Designing a minibinder for a Rossellomorea protein

A tyrosine sits at the centre of this binding site, on a strand of the target, a glycolipid-binding domain-containing protein from Rossellomorea. All structures and binding outcomes here are computed predictions, not measurements.

The target sequence: MIRWKNQREETEELSLTEKDGCITIQSTVHHSATEIRYSLELDRSWTFRKGSIRIGDRSLTLHADGSGSWSDGEHGPIEELTGAIDIDISCTPFTNSLPINRMEWVQGRTVSMDVVYLSVPDLTFRKVNQHYTLLRDSNGIREFCYQSPTYESSIFVDREGLVVDYPGLFLRI

The starting binder, 72 residues long: MSLSKKEKKERKELIKSLAKEHGIEILSDNEVLIDFGGGRRVRFFLKEDYIEDALDYFLVFLEQFLKDKAKN

Here is the predicted structure of the unmutated complex.
Amino acid sequence: MIRWKNQREETEELSLTEKDGCITIQSTVHHSATEIRYSLELDRSWTFRKGSIRIGDRSLTLHADGSGSWSDGEHGPIEELTGAIDIDISCTPFTNSLPINRMEWVQGRTVSMDVVYLSVPDLTFRKVNQHYTLLRDSNGIREFCYQSPTYESSIFVDREGLVVDYPGLFLRI
Amino acid sequence: MSLSKKEKKERKELIKSLAKEHGIEILSDNEVLIDFGGGRRVRFFLKEDYIEDALDYFLVFLEQFLKDKAKN
């Protein structure tokens, strides 16, 4: 069981298990007036394949083939998402681990990527460009520089690539 | 993005004003830096095209920064 708190002292409890050669994520995020439940299925390389999110009566399911094709399972391909590999879910630091664990990192090298950014609680999504750079790897902690068009931030992860400290937003507890 | 040029400039100046008020470093006309200590840094880009989102994120990080200062 992995736990985080955000800047409003709201908490997340996440479990990660291997099932049938896949990585399965189950998580509950406790906001003051609502509960968000999400599940993810990743392949062995930490590549996103399926995610489901529920907030009250609303839910969303997204599928990805791991090569840049995305769908909701009912309406065919979602063309505007083409080319993105990872999902980034706004209410959790967990999804930052997807590119971190999927890729190999050379200290000082910046990697540019498109991700599907999923906004919670409104459950809208879009493709956005992000950058990650491994800055330091010392004492079992890796420091990455995460960059979006609006800001860049340090992110600290443990040996499993799970976030320990996302300054100002999320802290492992 | 539905903000006018005037509104975007006002948001940029608001971020800079809040930074000055709270001792947050202004690196340049288009960059401010919140330093949480220990290498824990967040730098905001105040470019016109992204200023609406930058203000929203800046306010979130500012809130946490002020909470940390109050505890010390």

That tyrosine is target Y151, and binder residues V42, F44, F45, Y57 and F61 gather around it. The binder's third strand pairs with the target backbone at T150, E152 and S154, while its second helix reaches the target loops bearing Q7 and G168. Every substitution below is in the binder, and each mutant is made from, and compared with, the best design so far.

1. Q: Does R40K+R43Q+Q64M strengthen binding to the target? A: No, predicted binding gets far weaker. In the starting binder, strand residues R40 and R43 form salt bridges with target D165 and E152, and helix residue Q64 rests against target Q7 and G168. The mutant cannot be placed reliably, and no single substitution can be blamed.

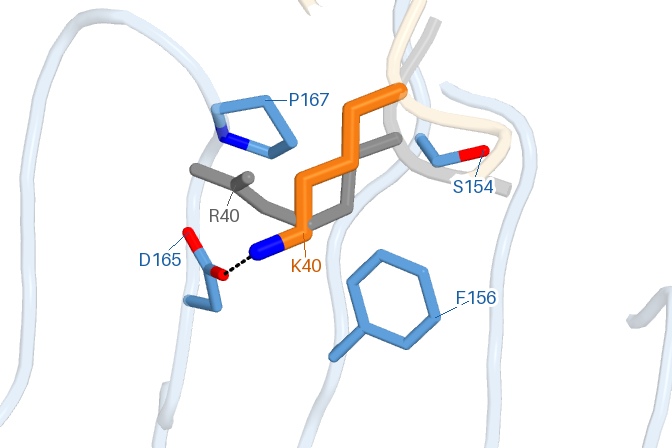
R40K beside target S154, F156, D165 and P167, with the old side chain gray, the new one orange and target residues blue. Dashes in these pictures mark polar contacts in a single prediction; the text counts only contacts that most of the models share.

2. Q: What's the likely effect of R40K alone? A: Likely a gain in binding, and it is carried forward. Lysine, like arginine, pairs with acidic target D165 and lies against F156 and P167. Binder A54 now meets target T150 and binder E63 meets target Q7 and R8, while backbone hydrogen bonds to target S154 disappear. The gain may come from a shift in how the binder sits.

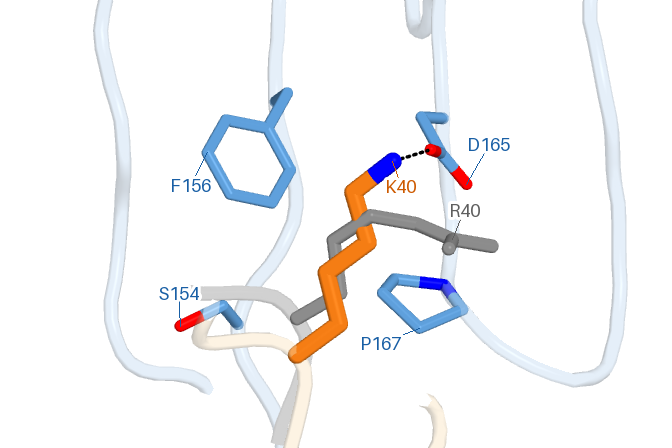
R40K with target S154, F156, D165 and P167.

3. Q: Is binding worse or better with Y57V? A: Neither; it is predicted to stay about the same. Valine at this helix position cannot make tyrosine's hydrogen bond to target Y117, but still touches Y151. That bond appears dispensable, though the binder keeps Y57.

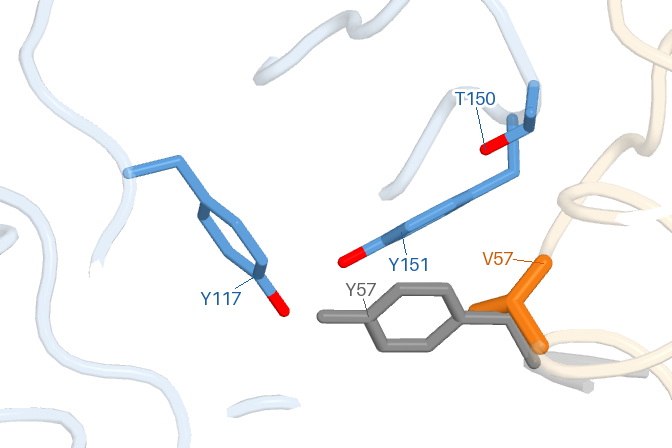
Y57V with target Y117, T150 and Y151.

4. Q: Does F44S strengthen binding? A: No, modelled binding gets much weaker. Phenylalanine extends from the binder's third strand onto target Y151; with small, polar serine, no dependable complex emerges. The position probably needs hydrophobic bulk, for the interface or for the binder's own fold.

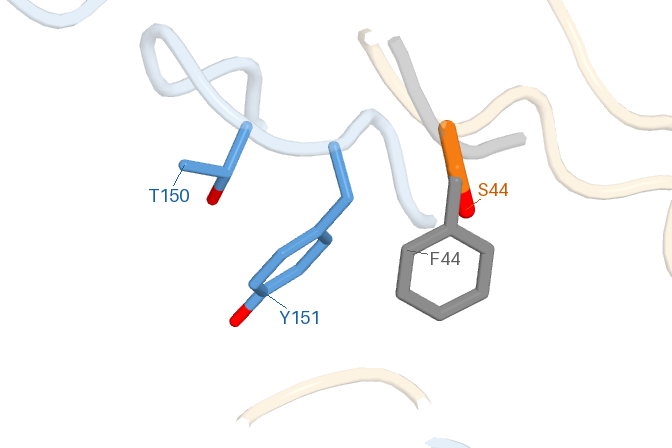
F44S laid onto the earlier design's pose, with target T150 and Y151.

5. Q: What's the likely effect of F61V? A: Likely no real change, so F61 stays. On the helix, valine still touches target G168 and L169 but falls short of Y151 and P167. Backbone hydrogen bonds from binder G39 and R41 to target S154 return, perhaps offsetting the lost packing.

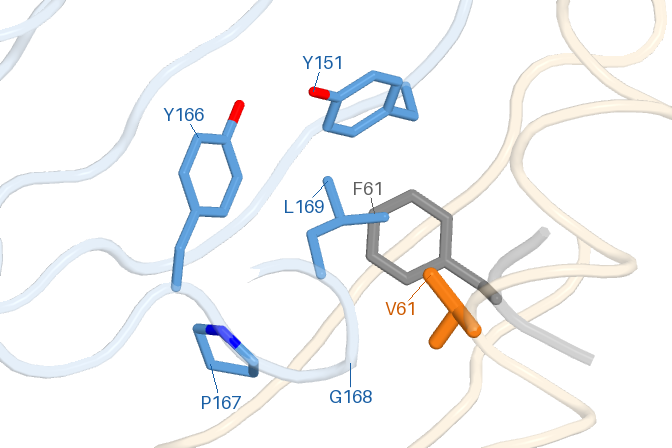
F61V with target Y151, P167, G168 and L169.

6. Q: Is binding worse or better with R43K? A: Neither, by prediction, and R43 remains. Lysine loses arginine's salt bridge and packing with target E152 but preserves the backbone hydrogen bond. Strand pairing may matter more here than the side chain's contacts.

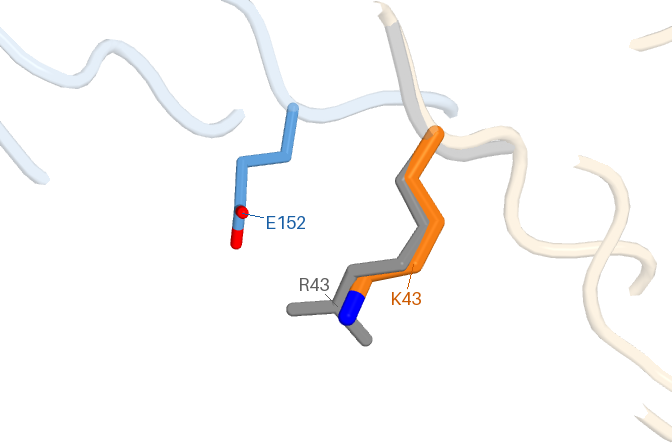
R43K with target E152.

7. Q: Does D53E strengthen binding? A: Yes, predicted binding improves, and E53 joins K40 in the best design so far. Both acids form a salt bridge from the helix to target R126. Glutamate, one carbon longer, also leans on target T150, which plausibly accounts for the gain.

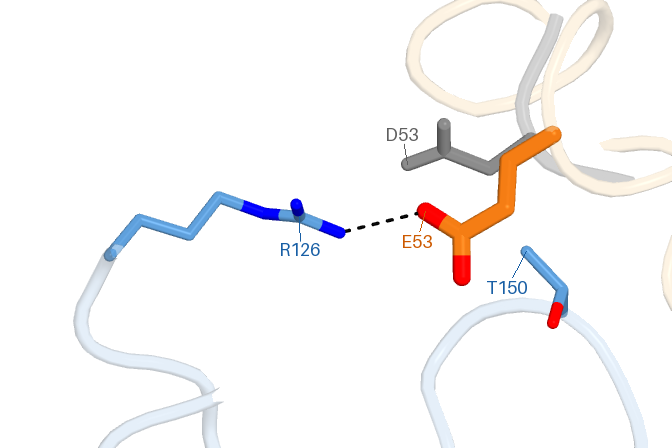
D53E with target R126 and T150.

8. Q: What's the likely effect of R43K+F44M+Y57H? A: Likely no real change, and the mutant is set aside. Binder K43 again holds target E152 only through the backbone. Binder M44 and H57 both maintain contact with target Y151, and the histidine hydrogen-bonds to target T150 where tyrosine reached Y117. Methionine seems a workable replacement for phenylalanine, although opposing effects could be cancelling.

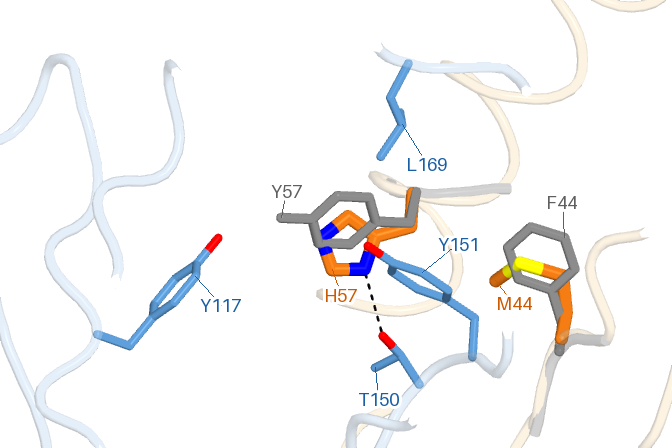
Y57H and F44M with target Y117, T150, Y151 and L169.

9. Q: Is binding worse or better with Q64E? A: Worse, in the prediction. Glutamate touches target Q7 and G168 just as glutamine does, but binder F36, K40 and V60 lose their respective contacts with target P167, F156 and L169. A negative charge without a partner may sit poorly against these loops.

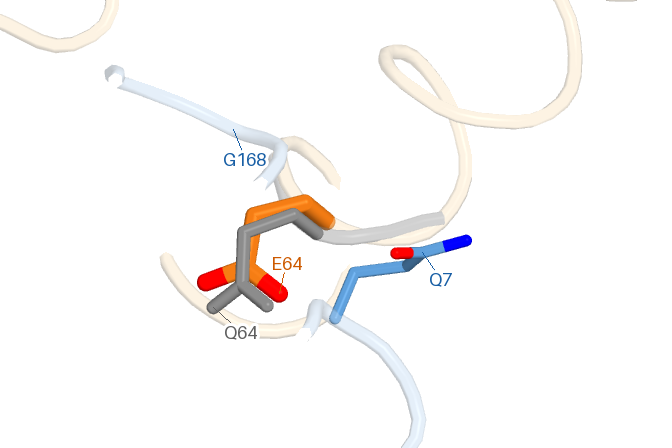
Q64E with target Q7 and G168.

10. Q: Does F44M+V60I+Q64A strengthen binding? A: Yes, computed binding is stronger, and all three are carried forward. Binder M44 still covers target Y151, the larger I60 still meets target Q7 and L169, and the small A64 touches only target G168. New hydrogen bonds link binder E53 to target T150 and binder E63 to target Q7, though some packing elsewhere is lost. The helix may fit more comfortably, but the credit belongs to the set.

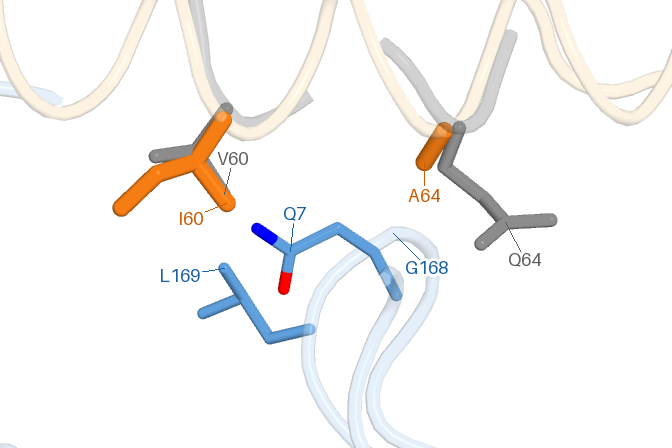
V60I and Q64A with target Q7, G168 and L169.

11. Q: What's the likely effect of R41L? A: Likely no real change, so R41 stays. Either residue at this strand position only grazes target E152, S153 and S154, which probably explains why trading a charge for a hydrocarbon matters so little.

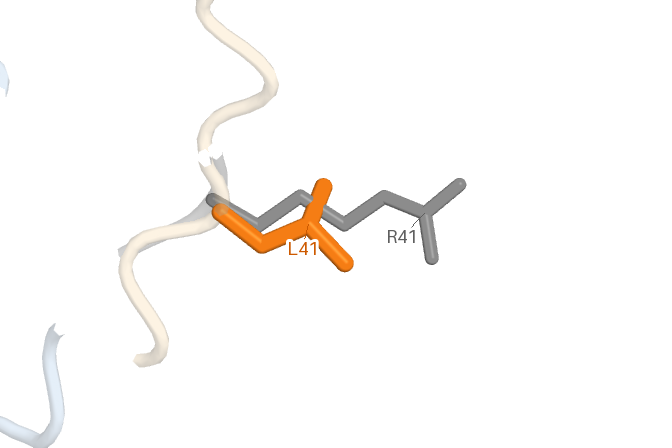
R41L, with no target residue near enough to draw.

12. Q: Is binding worse or better with F61A? A: It is predicted to be far worse. Phenylalanine spans target Y151, G168 and L169, whereas alanine hardly reaches G168. Binder M44 also loses target Y151, and the helix loses contacts with target T150. Since valine is tolerated in an earlier design, this position seems to need some bulk, though not necessarily a ring.

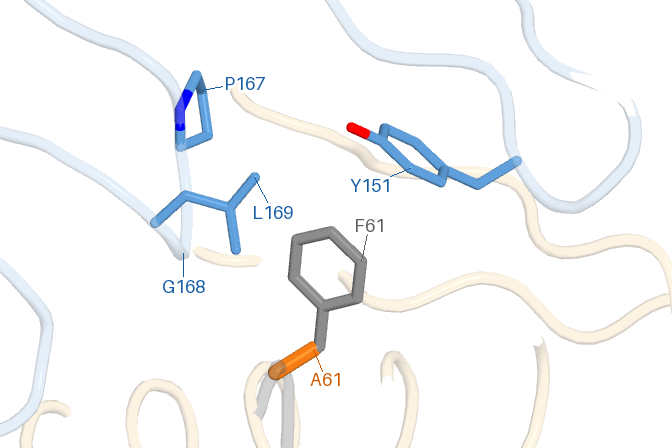
F61A with target Y151, P167, G168 and L169.

13. Q: Does E63D strengthen binding? A: No, expected binding stays about the same, and E63 remains. Glutamate reaches from the helix to make a hydrogen bond with target Q7 and a salt bridge with R8; the shorter aspartate just brushes both. Those links apparently add little, perhaps because water competes for them.

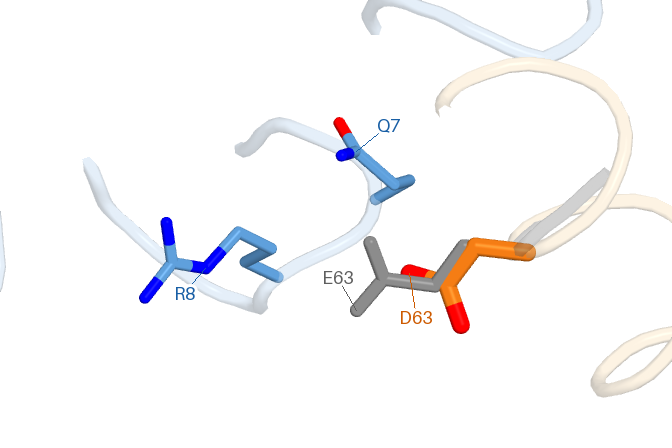
E63D with target Q7 and R8.

14. Q: What's the likely effect of F61Y? A: Likely no real change, and F61 is retained. Tyrosine's ring covers target Y151, G168 and L169 as phenylalanine's does, and its added hydroxyl brings no new hydrogen bond to the target.

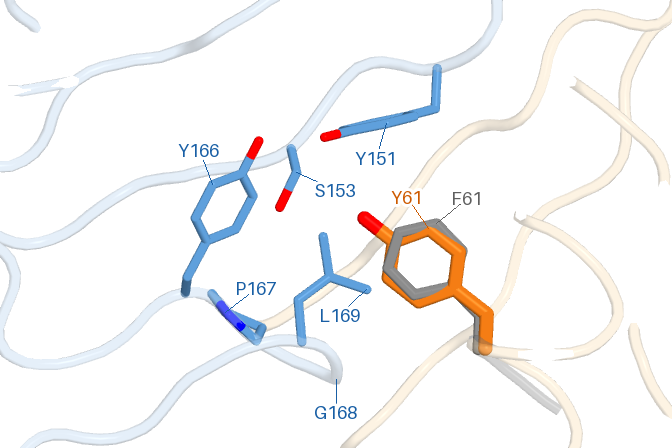
F61Y with target Y151, S153, G168 and L169.

15. Q: Is binding worse or better with M44R? A: Much worse, as modelled. Methionine lies against target Y151, but the arginine mutant finds no trustworthy placement. Arginine is long where serine is short, so the two results together suggest that size is not enough: this strand position also needs to be nonpolar.

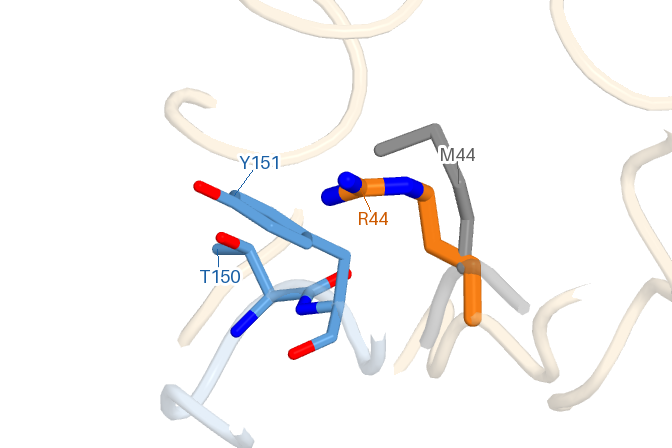
M44R laid onto the earlier design's pose, with target T150 and Y151.

16. Q: Does R43Y+Y50V+A54L strengthen binding? A: No, predicted binding gets far weaker. Beforehand, binder R43 pairs with target E152, loop residue Y50 covers target P149 and T150, and helix residue A54 sits against T150. Lost charge, lost ring packing or crowding by leucine could each contribute, but the mutant's placement is too uncertain for contacts to settle it.

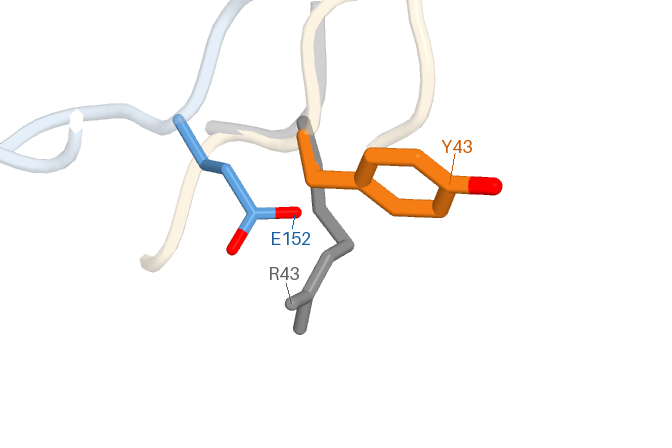
R43Y laid onto the earlier design's pose, with target E152.

The best design overall is mutant 10, which carries R40K+F44M+D53E+V60I+Q64A. Its interface is modelled with confidence, and it is predicted to bind far better than the start.

Its sequence: MSLSKKEKKERKELIKSLAKEHGIEILSDNEVLIDFGGGKRVRMFLKEDYIEEALDYFLIFLEAFLKDKAKN

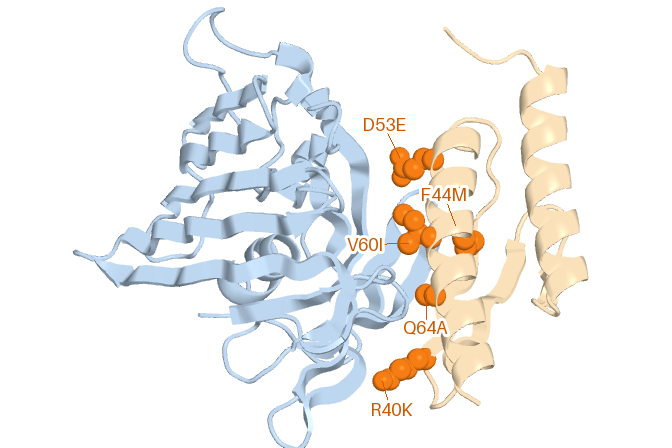
The whole final complex, with the target pale blue, the binder pale orange and side chains that differ from the start as orange spheres.

What, then, does this target want from a binder? The predictions favor a strand whose backbone pairs, at binder positions 43 and 45, with target E152 and T150, together with a hydrophobic cluster around target Y151. In that cluster they favor a large nonpolar residue at binder position 44, methionine or phenylalanine, and something bulkier than alanine at 61, where phenylalanine, tyrosine and valine all serve.

Around this centre, they favor binder K40 facing target D165 and binder E53 reaching target R126 and T150. Binder I60 and A64 are favored as a set with M44. Binder positions 41, 57 and 63 tolerate the substitutions tried, and 43 accepts lysine. The predictions argue against serine or arginine at 44, alanine at 61 and glutamate at 64. Both combinations that remove the positive charge at 43 also fare badly, though neither isolates that change.